Nanobody design against small ribosomal subunit protein uS10

The binder covered a surface near the C-terminus of uS10 from Desulfovibrio, formed by a helix, the strands after it and the loop between them, along with part of the N-terminal segment. All structures and effects on binding described here were computed, and none was measured in an experiment.

Target sequence: MTTVSSDRIRIKLKAYDYRILDKAVAEIVDTARNTGAGVAGPIPLPTNIHKYTIQRSVHVDKKSREQFEMRIHKRLMDILEPTQQTVDALGKLSLPAGVDVEIKL

Starting nanobody: QVQLQESGGGLVQAGDSLRLSCAASGRIGRIDVMGWFRQAPGKEREFVAASSWSTSYRDSVKGRFTISRNNAKNTVYLQMNSLKPEDTAVYYCVAITLTPSPSGETNRLEAYWGQGTQVTVSS

Modelled complex:
Amino acid sequence: MTTVSSDRIRIKLKAYDYRILDKAVAEIVDTARNTGAGVAGPIPLPTNIHKYTIQRSVHVDKKSREQFEMRIHKRLMDILEPTQQTVDALGKLSLPAGVDVEIKL
Amino acid sequence: QVQLQESGGGLVQAGDSLRLSCAASGRIGRIDVMGWFRQAPGKEREFVAASSWSTSYRDSVKGRFTISRNNAKNTVYLQMNSLKPEDTAVYYCVAITLTPSPSGETNRLEAYWGQGTQVTVSS
């Protein structure tokens, strides 16, 4: 088995919806394994919590506000000893639009 | 959809420097990674350097090679200093893009390879 790159490819995935995040992770894991690469992780990274406030009423100059929080769920994974077929297969994946991905070779 | 064009290869002596360039053109989405692999005759293609959310290098080139990127031109550069005969290889550019689907329901990861540029280092 011949590898194309270094000993691993590291991938960070982020989403507001942990269900689509974990689905995307599963697709990447399956792709890596189907091409003969190993997988370390996925592991959860600390969840970012973003709070923000909107003003509910402007006409009466009230200071009423609603506070919302958005959670950014994150996963980190490594693809071990990836082959050229692994890189090419990853380059054909379609991931849910709410999932952001960052790849380090 | 994305075309990668390498340039800057050539024949040099040990100890010399070369600068490789790779320009991306075509229908360019977000380019998440640009980088370089190399393949010596009779050997497997191997990772050299990449620019993504950080830079990464193969151990044997650290300190000698420097990757840099001009995002406005979608171009990556590999400055190769103190070249050794073992650096002789065809150098391939790679890009990994993230592109929204037409429906907007998914984002596609796509990998693109250049055609390669020969670097030969004689002793």

Residues are numbered sequentially along each chain, without an antibody numbering scheme. At the start, CDR1 and CDR2 lay along the target's last strand, from D100 to the terminal L105. CDR3 paired its backbone with the target between K92 and A97, and the framework met the helix at the target's Q84 and D88. All replacements were made in the binder, each time in the best design so far.

1. The first mutant changed I to F at position 96 and R to N at position 108, both in CDR3. I96 had packed against the target's I103, and R108 against its S94. The pair was predicted to improve binding greatly and was carried forward. F96 reached the target's V87 and L90 as well as I103, while N108 hydrogen-bonded to its S94. The ring probably filled a hydrophobic patch between helix and strand more fully, although the two replacements were not tested separately.

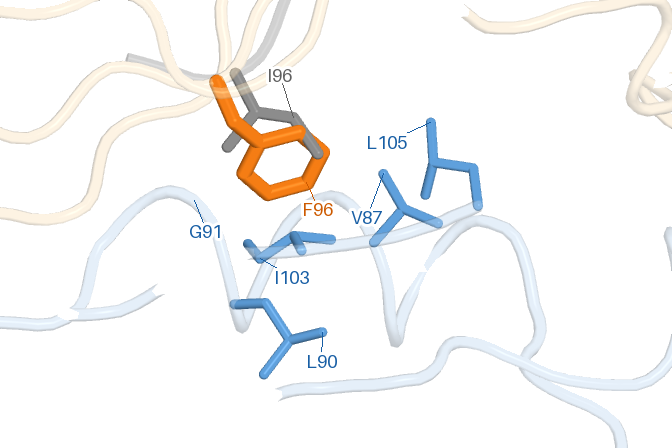
I to F at position 96 near the target's V87, L90 and I103, with the old side chain gray, the new one orange and target residues blue. In every panel, a dashed line is a polar contact in that particular model; the text goes by what most predictions agree on, which may be fewer bonds.

2. In CDR2, S was changed to I at position 54, where the serine had hydrogen-bonded to the target's K104. The predicted effect was negative, and the replacement was dropped. I54 merely rested against the lysine. A bulkier, wholly nonpolar side chain may have been a poor neighbor for that charged residue.

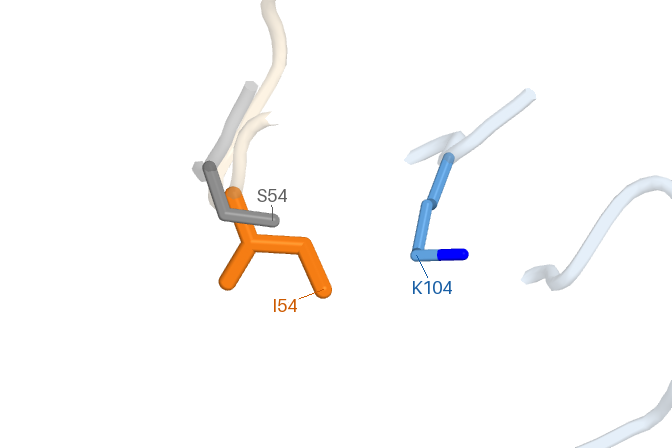
S to I at position 54, beside the target's K104.

3. This mutant combined S to R at position 52 with S to D at position 54. S52 had grazed the target's I103 and K104, and S54 had hydrogen-bonded to that lysine. The combination was computed to be highly unfavorable and was discarded. No reliable binding arrangement emerged. Aspartate could in principle pair with lysine, but the long arginine may have lacked room so close to the strand.

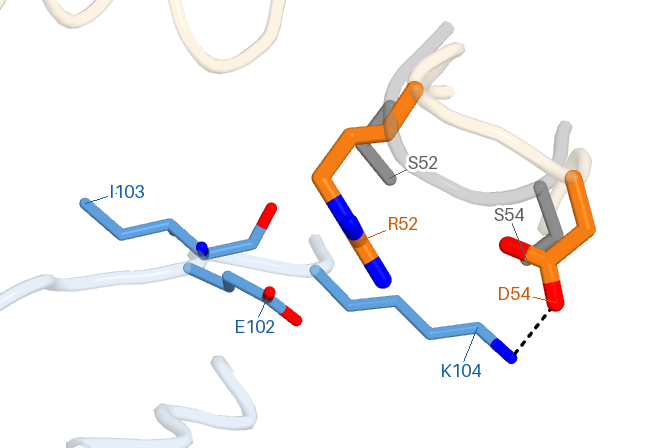
S to R at position 52 and S to D at position 54, with the target's E102, I103 and K104.

4. Three CDR3 replacements came together: F to W at position 96, G to R at position 104 and N to A at position 107. F96 had sat against the target's V87, L90 and I103, and G104 had brushed its A97. N107 had hydrogen-bonded to the backbone of the target's L95 and V99. The mutant was predicted to impair binding severely and was not kept. Its placement on the target was uncertain. An oversized ring, a loop deprived of glycine's flexibility or the missing asparagine side chain could each have contributed.

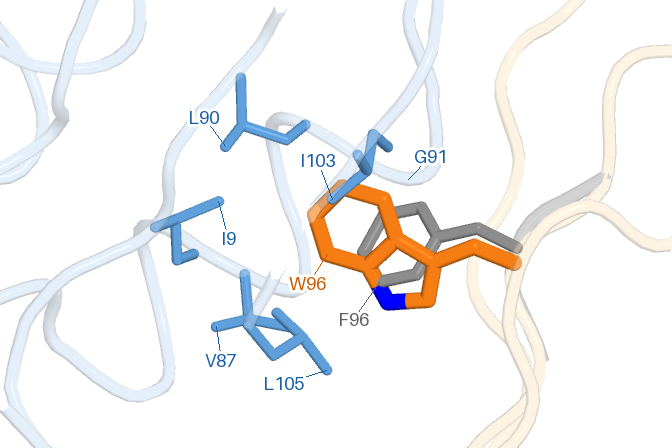
F to W at position 96, among the target's V87, L90, I103 and L105.

5. Y was changed to S at position 57, a CDR2 site with no lasting target contact. This was predicted to be deleterious, so tyrosine stayed. Serine made no steady contact either, but the binder shifted, and its D32 lost a hydrogen bond to the backbone of the target's I103. Direct contacts at position 57 did not explain the result; the tyrosine may have supported the binder's own structure.

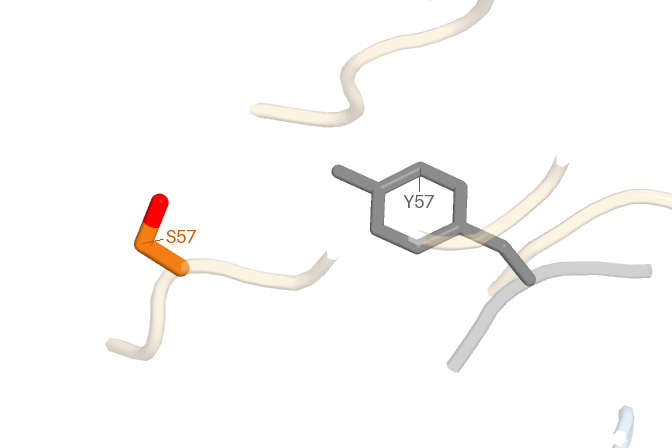
Y to S at position 57, with the old binder laid onto the new pose and no target residue close enough to draw.

6. The next mutant carried S to Y at position 52 and E to L at position 110, in CDR3. Both old residues had made only glancing contact, S52 with the target's I103 and K104 and E110 with its G91. The predicted effect was strongly negative, and neither replacement was retained. The complex could not be modelled with confidence. Crowding by tyrosine was plausible, but could not be separated from the loss of the glutamate.

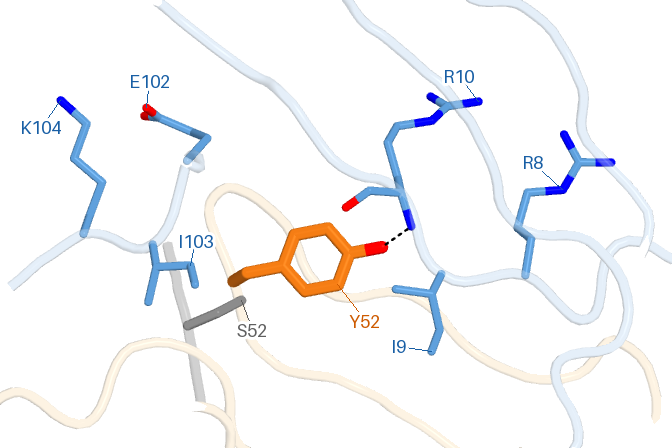
S to Y at position 52, near the target's R10, E102, I103 and K104.

7. Here the replacements were S to T at position 52, Y to P at position 57 and N to S at position 107. S52 had lightly touched the target's last strand, Y57 had no steady partner, and N107 had bonded to the backbone of the target's L95 and V99. Together they were predicted to be very harmful and were set aside. No dependable pose was found. Proline may have distorted CDR2, and serine may have been too short to stand in for asparagine.

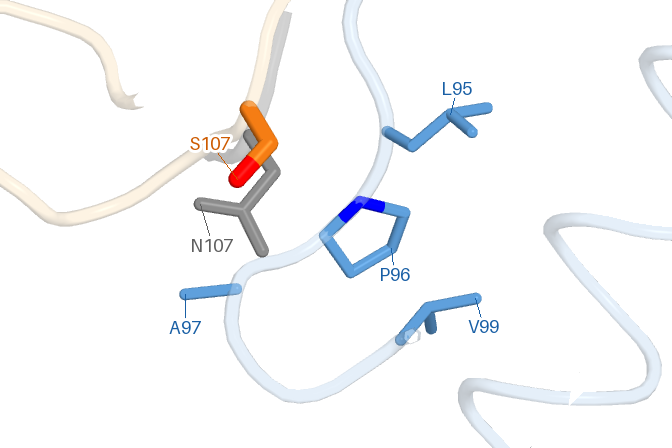
N to S at position 107, beside the target's L95, P96, A97 and V99.

8. D to E at position 32, in CDR1, was paired with L to K at position 109, in CDR3. D32 had lain against the target's E102 and hydrogen-bonded to the backbone of its I103. L109 had packed on the target's L90 and I103 while pairing with the backbone of its K92 and L93. This mutant was computed to be very unfavorable and was rejected. It had no well-defined position on the target. Lysine would have put a charge into a hydrophobic patch, a likely cost, though the longer acid may also have mattered.

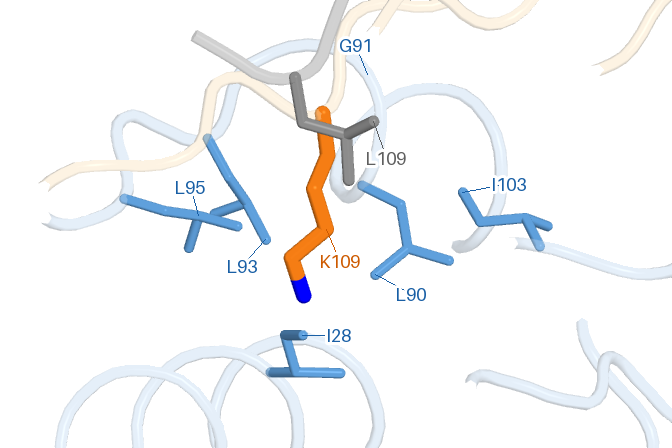
L to K at position 109, laid onto the earlier design's pose near the target's L90, L93, L95 and I103.

9. This mutant had S to Q at position 52, Y to F at position 57 and L to S at position 109. S52 had only skimmed the target and Y57 had no steady contact, whereas L109 had nestled against the target's L90 and I103. The set was predicted to impair binding sharply and was dropped. The model gave no trustworthy complex. A small polar serine would probably have left the hydrophobic patch underfilled, though the CDR2 replacements clouded the attribution.

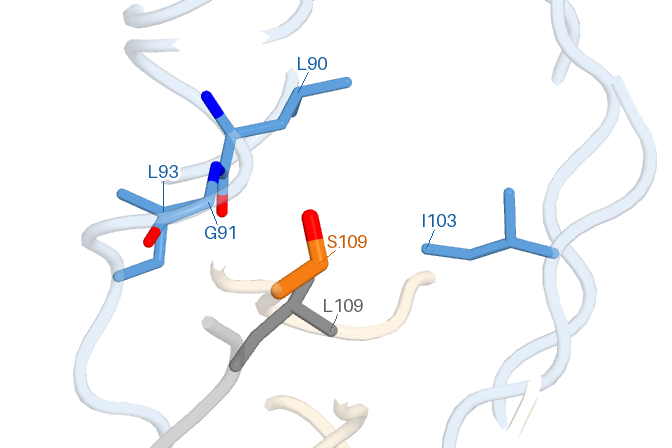
L to S at position 109, laid onto the earlier design's pose beside the target's L90, G91, L93 and I103.

10. E to G at position 105 accompanied L to S at position 109. E105 had shared a backbone hydrogen bond with the target's A97, and L109 had supplied both hydrophobic packing and strand pairing. The pair was predicted to be highly deleterious and was not adopted. Again the binder could not be placed reliably. The recurrence cast suspicion on the loss of leucine, although glycine could also have loosened CDR3.

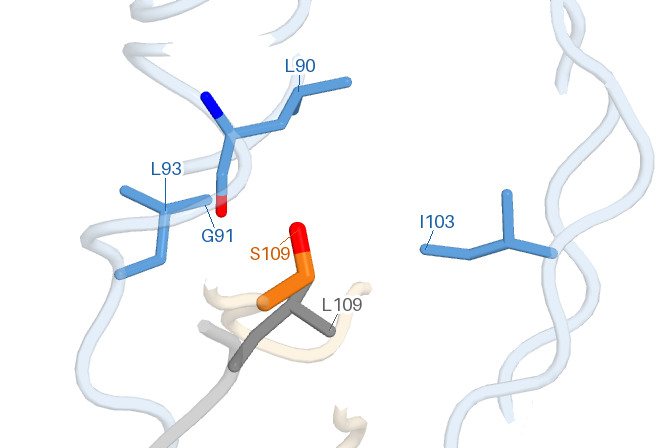
L to S at position 109 in this mutant, shown on the earlier design's pose with the target's L90, G91, L93 and I103.

11. D was changed to L at position 32. The aspartate had sat against the target's E102 and bonded to the backbone of its I103. The predicted effect was large and positive, and this became the best design so far. L32 packed on the target's I103. The aspartate's hydrogen bond was gone, as was one from the binder's R30 to the backbone of the target's V101. Nonpolar packing and the removal of an acid next to the target's E102 probably outweighed those losses.

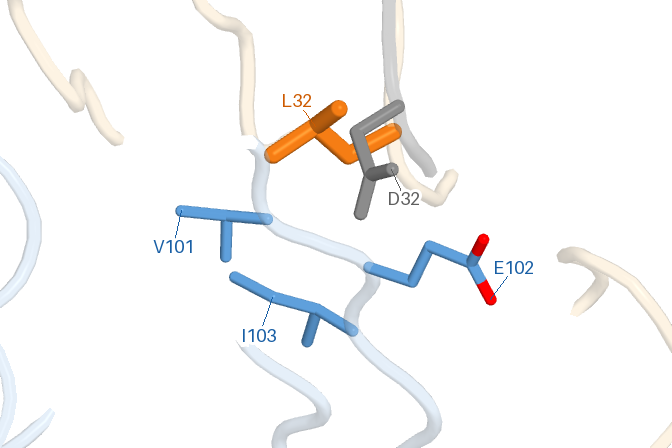
D to L at position 32, facing the target's V101, E102 and I103.

12. In CDR3, L to V at position 109 was combined with A to Y at position 111. L109 had packed on the target's L90 and I103, and A111 had formed a backbone hydrogen bond with its G91. The mutant was computed to be unfavorable and was left behind. V109 touched the target's L90 and L93 but no longer reached I103. Y111 hydrogen-bonded to the target's Q84 and lay on its V87, D88 and G91, while the binder's R45 and W113 lost their contacts with that helix. The tyrosine seemed to displace existing interactions, and valine may have been too short.

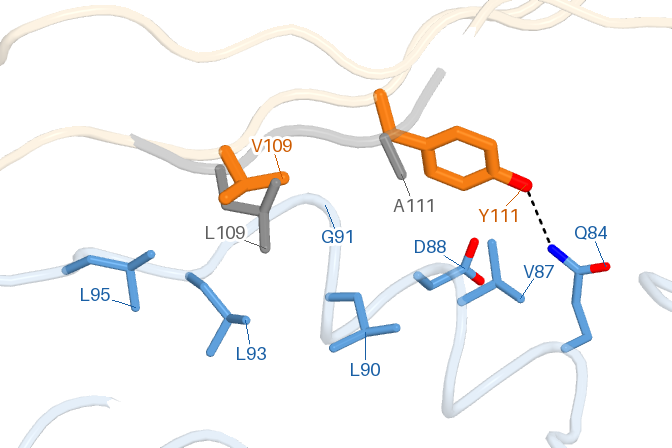
L to V at position 109 and A to Y at position 111, with the target's Q84, V87, D88, L90, G91 and L93.

13. S was changed to T at position 54, the hydrogen-bonding partner of the target's K104. The replacement was predicted to be neutral, and serine was kept. T54 packed on the lysine without the bond. That bond thus seemed dispensable, suggesting that isoleucine's earlier cost came from its size or nonpolar character.

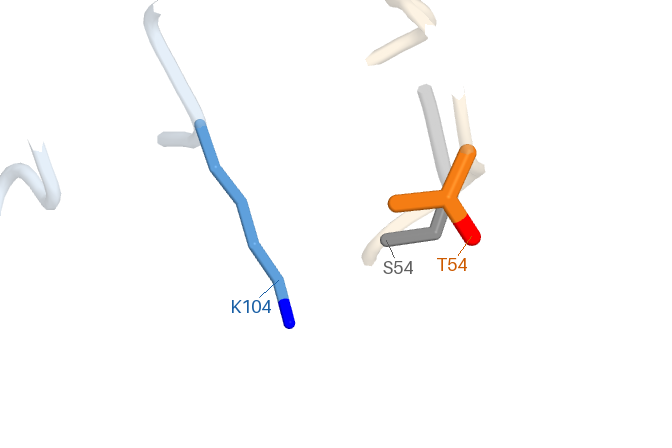
S to T at position 54, next to the target's K104.

14. This mutant made three conservative replacements: V to I at position 33, L to I at position 98 and T to S at position 106. V33 had packed on the target's I103 and L105, L98 had grazed its D100 and V101, and T106 had rested on its S94 and L95. A strongly negative effect was predicted, and all three were discarded. I33 added contact with the target's K104 and S106 hydrogen-bonded to its S94, but I98 had no steady partner. The binder's L109 also moved from the target's L90 and I103 to its L95, so disturbed central packing may have been the cost.

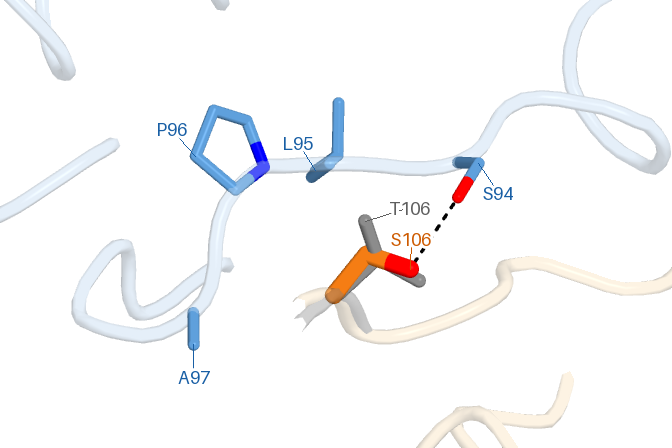
T to S at position 106, near the target's S94, L95, P96 and A97.

15. I to V at position 28, in CDR1, came with L to Y at position 98 and T to N at position 99, in CDR3. Only L98 had touched the target with any consistency, and just lightly, at D100 and V101. The mutant was predicted to be beneficial and was carried forward. Y98 packed on the target's L95, V99 and V101 and hydrogen-bonded to the V99 backbone, and the binder's R30 regained its bond to the target's V101. V28 and N99 made no steady contacts, so tyrosine was the likeliest contributor, though it was never tested alone.

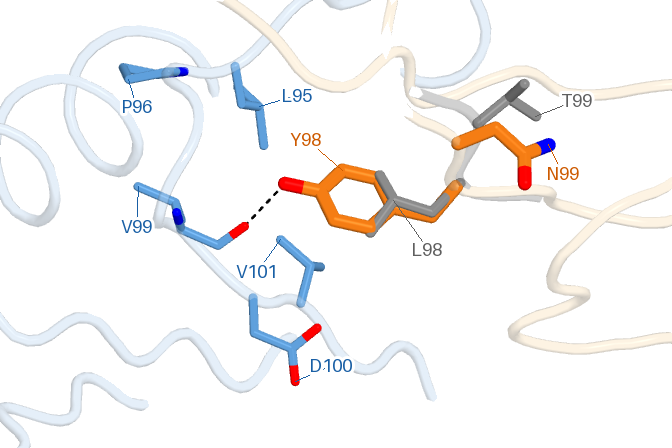
L to Y at position 98 and T to N at position 99, with the target's L95, V99, D100 and V101.

16. In CDR2, R was changed to T at position 58, where arginine had brushed the target's S5. This was predicted to be harmless but brought no gain, so arginine stayed. T58 made similarly faint contact with the target's D7, as might be expected at the rim of the interface.

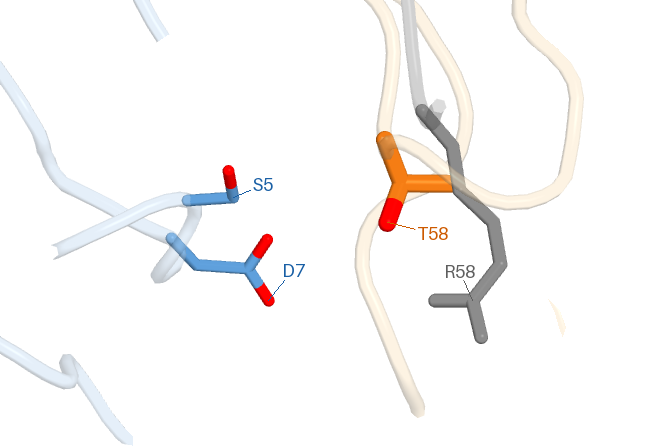
R to T at position 58, near the target's S5 and D7.

The best design overall was mutant 15, which was predicted to bind far better than the start and had a confidently modelled interface. It carried V28, L32, F96, Y98, N99 and N108 in place of the original residues.

Final sequence: QVQLQESGGGLVQAGDSLRLSCAASGRVGRILVMGWFRQAPGKEREFVAASSWSTSYRDSVKGRFTISRNNAKNTVYLQMNSLKPEDTAVYYCVAFTYNPSPSGETNNLEAYWGQGTQVTVSS

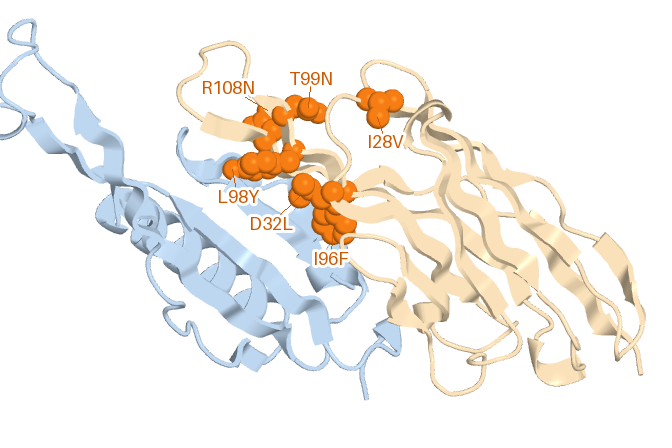
The whole final complex, with the target pale blue, the binder pale orange and side chains that differ from the start as orange spheres.

Overall, the predictions favored a binder that covered the target's V87, L90, L95, V101, I103 and L105 with well-fitted nonpolar side chains. On the binder, this meant leucine rather than an acid at position 32, valine at 33, phenylalanine at 96 and leucine at 109, with tyrosine at 98 offering both a ring and a hydrogen bond. Around this core, the favored design kept CDR3 paired with the target's backbone, R30 in a salt bridge with the target's D100, N108 bonded to its S94, and W53 and W113 against its strands and helix, respectively. Binder position 54 suited a small hydroxyl side chain, and tyrosine was preferred at 57 despite its lack of steady contact. The predictions argued against isoleucine at 54 and serine at 57. They also disfavored larger residues at 52, shorter or polar ones at 109, substitutes for N107 and a bulky residue at 111, although those appeared only alongside other replacements.